Biochemist: The target is a HIT family protein from Clostridium thermarum.

Target sequence: MENCFICKKHKGENNASDFKIYEDQAVAIYHLDPGEGEVYLGYVFIEVKRHIPGLADMNDEESCAVGRMMKRTSAVYMKEFPVEHVYSFVIGHNIPHLHFHIVPRYKGSPREYWGVKVDEWPEAPRGNREAVLKFCSKLSALINAE

Starting binder sequence: MTYLEEELERLSDEELRDILAYYANGRRGFRKLSPSLRRLVRSMHPAYIADIQKAIRRILERRAARRR

A model of the two together, with the target as the first chain:
């Protein structure tokens, strides 16, 4: 709990908290924190707010909120960005607090980079802190207009 | 993070700078990393990118201070 990266983020206790896009009673969405470098734009996490380790631990309210926000985020990506596909995966063994990676595949992405490695594509849209905050503002406005 | 910092402390200055460059370039230079560094960065959760950068800078600064 006190040492959980995601719990700390949700309490505003680390720099990753700056990249919030969405929040309700069950889940929150954050963009990946670029630190002092760059990251793949649109790499977001849908995070369950309660500290639970895995999929089987969700209650019905949480599972519905996750499904709703996976659909809403993906629909916004497909409609408002040059995105052709959205990847969703759960791993969690290094951070045992349930979170879903939601990662867009931009049009023009070579097939050799498809899948969980899509953010390694050299020509992919990337941004520093300023660009990520701008992306977060745009995505947040679009997600909340739904 | 303590275990991750211990792993980073075992790396040479050149290896640490390679990881910094990798993250500075948004992870686009994966194929330019040595095989051991590829395995290491693949084991690190992307959410820790900022913390890893800070830890590496801290290590490099400490090593530079010792050489003066």
């Amino acid at each position: 709990m006190e040492n959980c990266f995601i719990c700390k983020k949700h309490k505003g206790e680390n720099n990753a908290s700056d990249f919030k896009i969405y929040e309700d009673q069950a889940v929150a969405i954050y963009h990946l924190d670029p630190g002092e470098g760059e990251v793949y734009l649109g790499y977001v996490f849908i995070e369950v707010k309660r500290h639970i380790p895995g999929l089987a631990d969700m209650n019905d309210e949480e599972s519905c909120a996750v499904g709703r926000m996976m659909k809403r985020t993906s629909a916004v990506y497909m409609k408002e960005f040059p995105v052709e596909h959205v990847y969703s995966f759960v791993i969690g063994h290094n951070i045992p607090h349930l979170h879903f990676h939601i990662v867009p595949r931009y049009k023009g992405s070579p097939r050799e980079y498809w899948g969980v490695k899509v953010d390694e594509w050299p020509e992919a849209p990337r941004g520093n802190r300023e660009a990520v905050l701008k992306f977060c503002s745009k995505l947040s406005a679009l997600i909340n207009a739904e | 993070m303590t275990y991750l910092e211990e792993e980073l402390e075992r790396l040479s200055d050149e290896e640490l700078r390679d990881i910094l460059a990798y993250y500075a370039n948004g992870r686009r230079g994966f194929r330019k990393l040595s095989p051991s560094l590829r395995r290491l960065v693949r084991s690190m959760h992307p959410a820790y990118i900022a913390d890893i950068q800070k830890a590496i800078r801290r290590i490099l600064e400490r090593r530079a201070a010792r050489r003066r």

Structural biologist: Every structure and outcome here is a computed prediction, untested by experiment.

Biochemist: The first mutant has R31K in a binder loop and P46N in its fourth helix. Neither old residue has known contacts, since the starting binder cannot be placed reliably. Would these replacements strengthen the predicted grip?

Structural biologist: No, modelled binding stays roughly where it was. The mutant has no dependable placement either, and the starting design remains the parent.

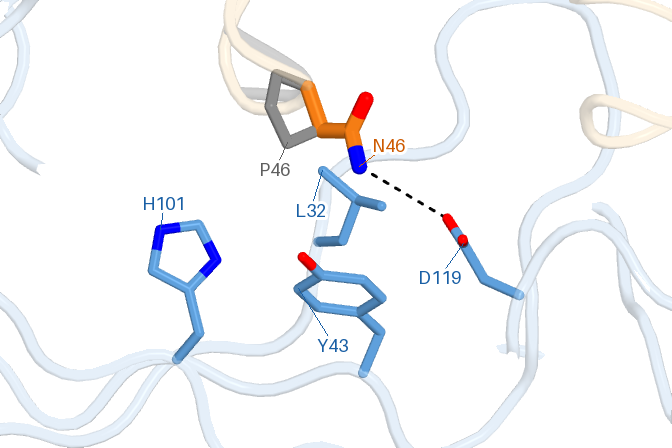
P46N near target L32, Y43, H101 and D119, with the old side chain gray, the new one orange and target residues blue. The close-ups each come from a single predicted structure, whose polar contacts are dashed; the discussion ignores those that don't recur across predictions.

Biochemist: Take R28K in the loop and Q53V in the fourth helix, again with no known contacts. Is the binder predicted to become less sticky?

Structural biologist: Yes, less sticky in the model. Its position is still uncertain, so contacts cannot explain the decline.

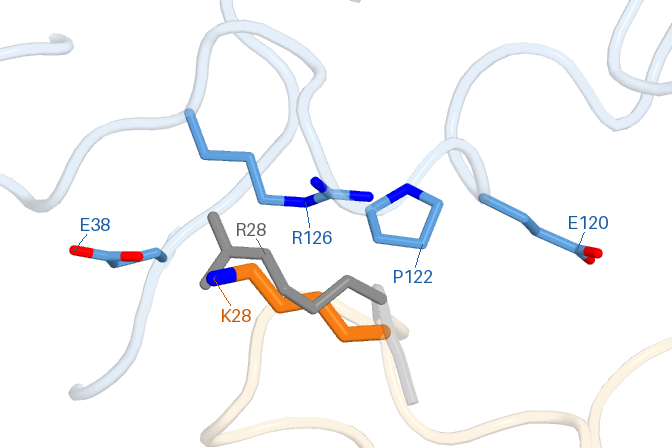
R28K near target E38, E120, P122 and R126.

Biochemist: L4P changes the first helix and A24L the second, where the old contacts are also unknown. Is this mutant expected to bind more tightly than the parent?

Structural biologist: Yes, far more tightly by prediction, and it becomes the parent. The binder now settles into a definite position. L24 rests against target E36, and its backbone hydrogen-bonds to that of target E38, while P4 makes no lasting contact. The larger leucine may anchor the binder against this target loop, though the paired replacements cannot be credited separately.

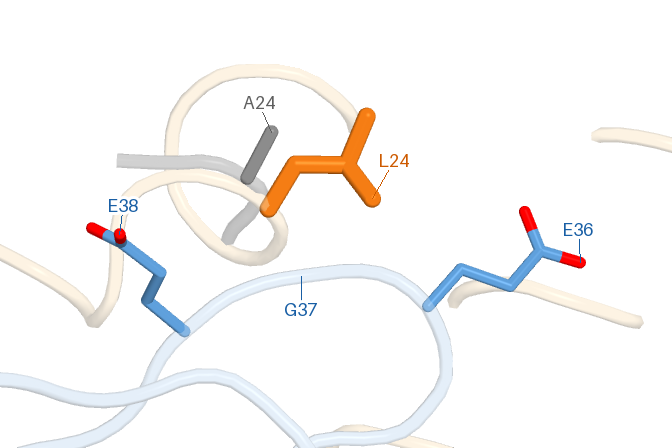
A24L beside target E36, G37 and E38.

Biochemist: Now R28Y. The binder's R28 forms a salt bridge with target E38, hydrogen-bonds to the backbone of P122, and lies against P122 and the similarly charged R126. Is predicted binding lost?

Structural biologist: Yes, it declines. Tyrosine still touches P122 and R126, but the salt bridge and hydrogen bond disappear. Binder N25 gains a backbone hydrogen bond to target R126, while binder R31 loses one to target Y113. Pairing with E38 probably matters more than relieving the repulsion from R126.

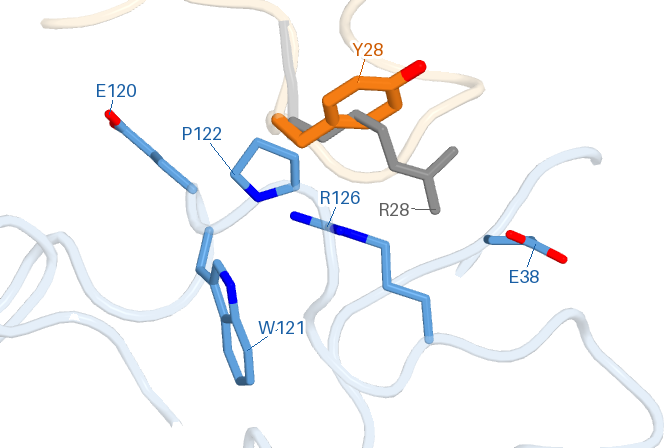
R28Y among target E38, E120, P122 and R126.

Biochemist: What about Y22N with R42W? Y22, in the binder's second helix, only grazes target E120, while R42, in the third, forms a salt bridge with it. Would these strengthen the modelled grip?

Structural biologist: No, they weaken it greatly, and the model can no longer place the binder reliably. Tryptophan is bulky and cannot pair charges with E120, which is a plausible cause, but losing the ring at position 22 could also contribute.

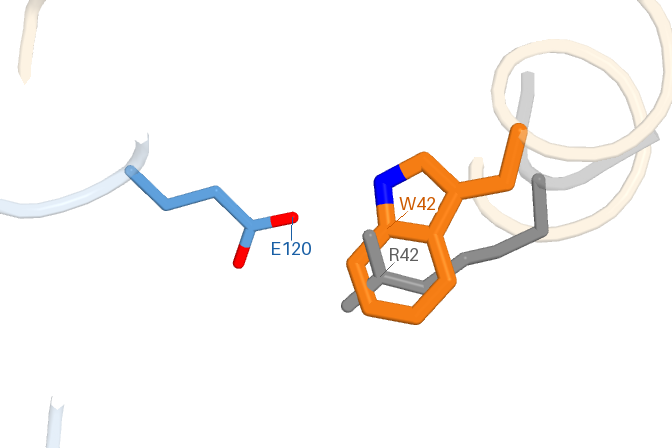
R42W near target E120, with the mutant overlaid on the parent's pose.

Biochemist: Y48F and Q53G both fall in the binder's fourth helix. Y48 leans on target F5 and I95, and Q53 hydrogen-bonds to the backbone of target P34 and E36. Does predicted stickiness drop?

Structural biologist: Yes, it drops. F48 keeps both hydrophobic contacts, but G53 has no persistent partner. Binder P46 gains contact with target L32, and binder R31 loses its hydrogen bond to target Y113. I suspect the glycine, which removes the side-chain hydrogen bonds and tends to loosen helices, although it is not isolated here.

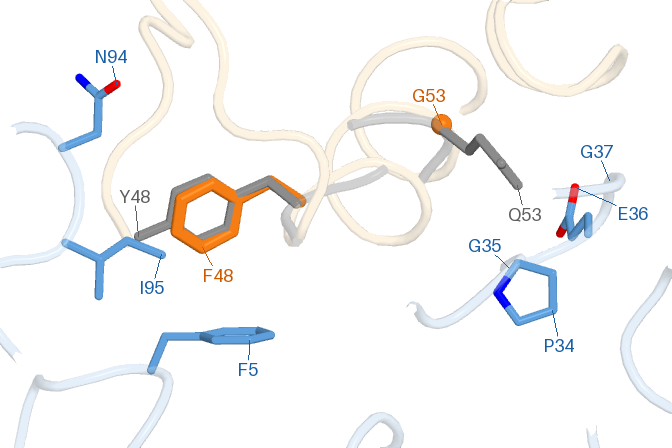
Y48F and Q53G with target F5, P34, E36 and I95.

Biochemist: Consider R27Y and A50H. The binder's loop residue R27 makes a salt bridge with target D119, and A50, in the fourth helix, brushes target D33 and G35. Is predicted binding tighter than the parent's?

Structural biologist: No, it is much weaker, and the binder's placement becomes uncertain. Tyrosine removes the charge facing D119, and histidine may be too large for the space alanine occupies. Either could be responsible.

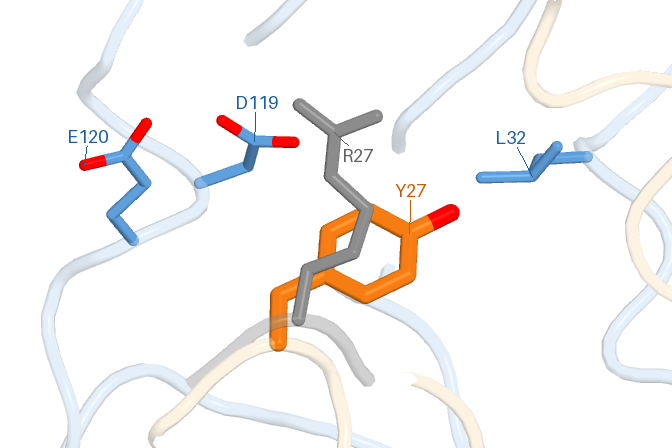
R27Y near target L32, D119 and E120.

Biochemist: With Y22F and R31L, the binder changes its light contact with target E120, and an arginine that forms a salt bridge with target E112 and both touches and hydrogen-bonds to Y113. Is binding lost in the model?

Structural biologist: No, it is predicted to be preserved, and the parent stays. Neither F22 nor L31 keeps a regular target contact. R31's interactions therefore look dispensable, perhaps because exposed salt bridges compete with water and can contribute little.

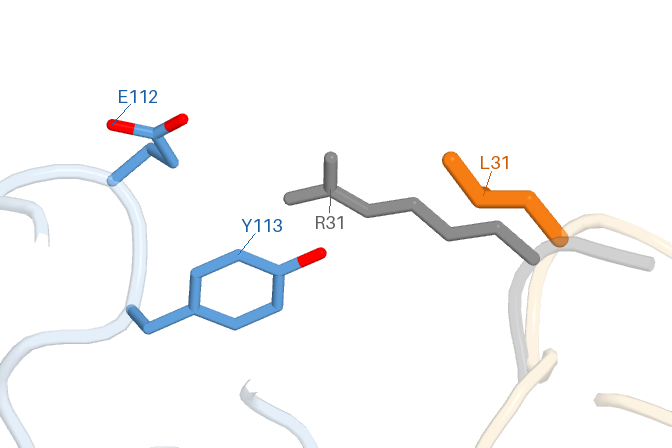
R31L beside target E112 and Y113.

Biochemist: R27E and R28Q replace the binder's adjacent loop arginines, which pair with target D119 and E38 respectively. R28 also contacts target P122 and R126. Would this strengthen the predicted grip?

Structural biologist: No, it weakens sharply, leaving no trustworthy binding position. Glutamate would bring a negative charge toward D119, and neutral glutamine cannot form a salt bridge with E38. This acidic patch seems to want positive partners, though I cannot divide the effect between the two.

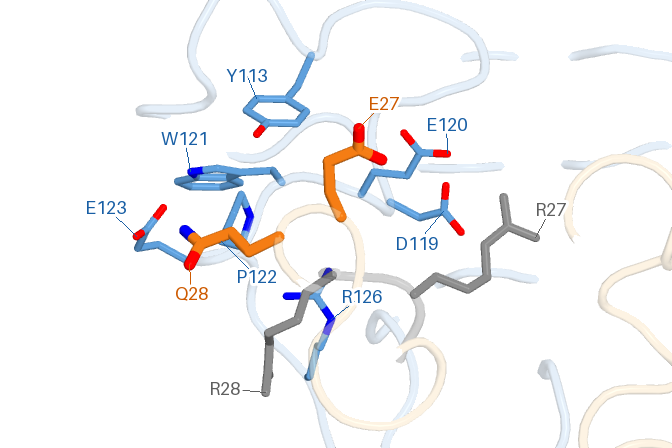
R27E and R28Q near target D119, E120, P122 and R126, overlaid on the parent's pose.

Biochemist: How about M1F and I49W? The binder's first residue just reaches target N94, and I49, in the fourth helix, sits against target L32. Is the mutant expected to be less sticky?

Structural biologist: Yes, much less sticky by prediction. F1 lies against N94, and W49 still meets L32, as binder P46 now does too. However, binder F30, R31 and A47 lose their packing with target E120, Y113 and F45 respectively. Tryptophan's bulk may push the surfaces out of register, but M1F is not ruled out.

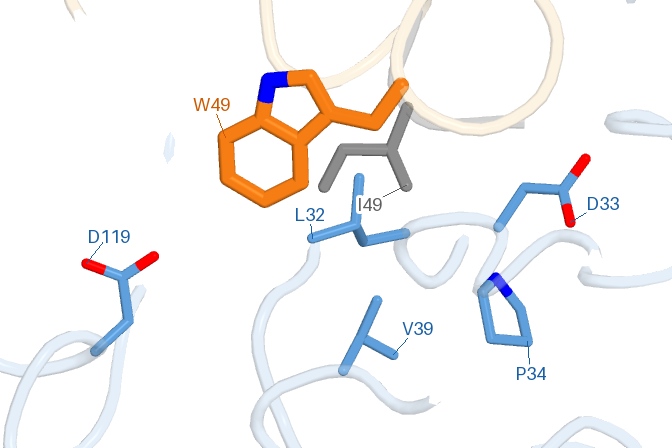
I49W among target L32, D33, P34, V39 and D119.

Biochemist: Next, P46E with Y48F, both in the binder's fourth helix. P46 skims target L32, Y43 and H101, and Y48 contacts target F5 and I95. Does the model have this binding more tightly than the parent?

Structural biologist: No, predicted binding is essentially unchanged, so neither is kept. Both new residues touch target N94, and F48 retains F5 and I95. Binder A50 gains packing with target D33, while binder H45 loses packing with target H99 and binder R31 its hydrogen bond to target Y113. The hydroxyl of Y48 appears unnecessary, which adds to my suspicion of Q53G.

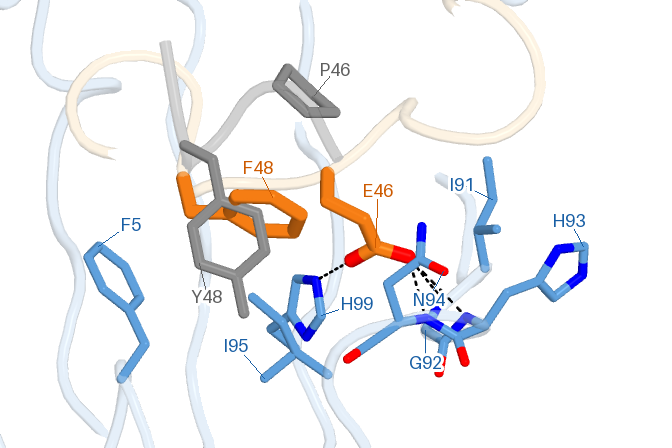
P46E and Y48F with target F5, N94, I95 and H99.

Biochemist: Take N25R and R27K. N25, in the binder's second helix, lightly touches target E38 and R126, and R27 has its salt bridge with target D119. Is predicted binding lost?

Structural biologist: No, it is gained, and this mutant becomes the parent. R25 remains a glancing contact, while K27 keeps the salt bridge and also nestles against D119. Binder L24, H45 and A50 add packing with target G37, N94 and D33 respectively, although binder F30 leaves target E120 and binder R31 leaves target Y113. Lysine may fit better, or the added positive charge may suit the acidic surface.

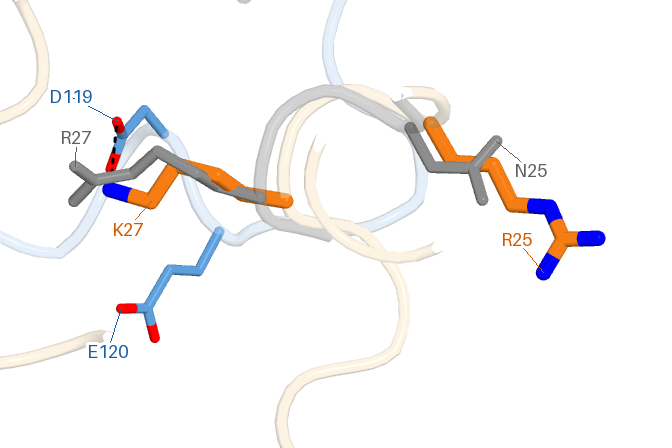
The N25R, R27K mutant near target D119 and E120.

Biochemist: L24A and A50G shrink two of the binder's helical residues. L24 covers target E36 and G37 and shares a backbone hydrogen bond with E38, while A50 rests on target D33. Would they strengthen the modelled grip?

Structural biologist: No, they weaken it severely, and the binder again lacks a reliable position. That fits a need for leucine's bulk, since the starting design also has alanine there and cannot be placed. Still, glycine at position 50 could cost both packing and helix stability.

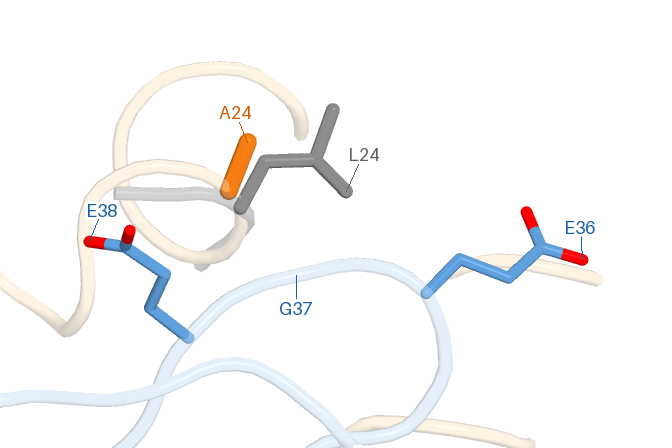
L24A beside target E36, G37 and E38.

Biochemist: H45D alters the loop just before the binder's fourth helix. The histidine lies against target F45, N94 and I95 and hydrogen-bonds to target H99. Does the binder become less sticky in the prediction?

Structural biologist: No, it is predicted to be stickier, and it is the new parent. D45 keeps the I95 contact and the hydrogen bond to H99. Binder F30 regains target E120 and binder P46 settles against target Y43, while binder A47 loses target F5. Aspartate may be a better hydrogen-bond acceptor for H99, and might also cap the start of the helix.

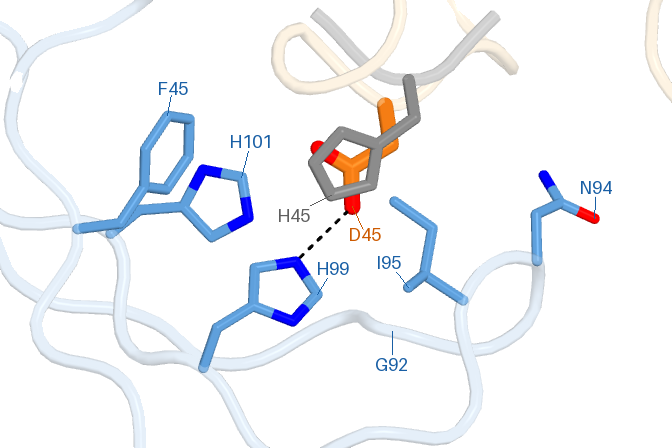
H45D among target F45, N94, I95, H99 and H101.

Biochemist: In the binder's fourth helix, A47 sits against target F45. Is the A47G mutant expected to bind more tightly than the parent?

Structural biologist: No, its predicted binding is weaker. Glycine only brushes target L32 and F45, and a regained hydrogen bond from binder R28 to the backbone of target P122 does not compensate. Alanine's methyl group probably fills a small hydrophobic space and steadies the helix.

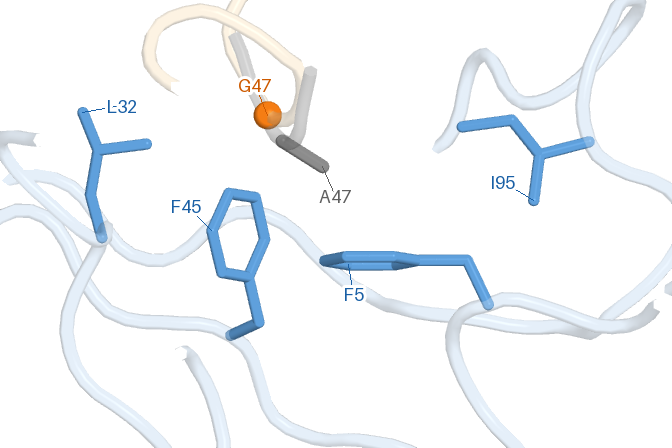
A47G near target F5, L32, F45 and I95.

Biochemist: I49S replaces the isoleucine that the binder's fourth helix presses against target L32. Is modelled binding lost?

Structural biologist: Yes, it declines. Serine makes only faint contact with target L32 and D33, and is likely too small and polar to cover the leucine. Together with the tryptophan mutant, this suggests a preference for a medium-sized hydrophobic residue.

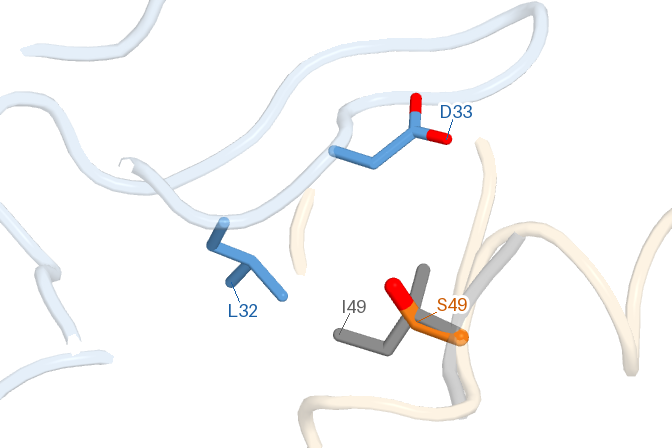
I49S beside target L32 and D33.

Biochemist: Which design comes out best overall?

Structural biologist: The one carrying L4P, A24L, N25R, R27K and H45D. It is predicted to bind far better than the starting design, with a confidently modelled interface.

Final binder sequence: MTYPEEELERLSDEELRDILAYYLRGKRGFRKLSPSLRRLVRSMDPAYIADIQKAIRRILERRAARRR

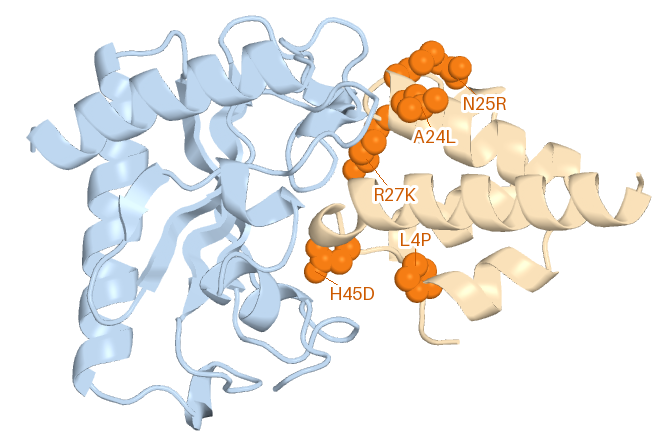
The whole final complex, with the target pale blue, the binder pale orange and side chains that differ from the start as orange spheres.

Biochemist: What does this target want from a binder?

Structural biologist: The predictions favor positive side chains facing its acidic residues: binder K27 at target D119, R28 at E38 and R42 at E120. The salt bridge from binder R31 to target E112 seems optional. They also favor leucine at binder position 24, against target E36 and G37, with its backbone paired to E38.

Around the fourth helix, they favor aspartate at binder position 45 for target H99, alanine at 47 for F45, an aromatic ring at 48 for I95, isoleucine at 49 for L32, alanine at 50 for D33 and glutamine at 53 for the backbone of P34 and E36.

They argue against removing the positive charge at binder positions 27, 28 or 42, shrinking L24, putting glycine in the fourth helix, or making position 49 very bulky or small and polar. The evidence is clearest for R28, D45, A47 and I49, each the subject of a single replacement, while the rest is inferred from contacts and paired changes.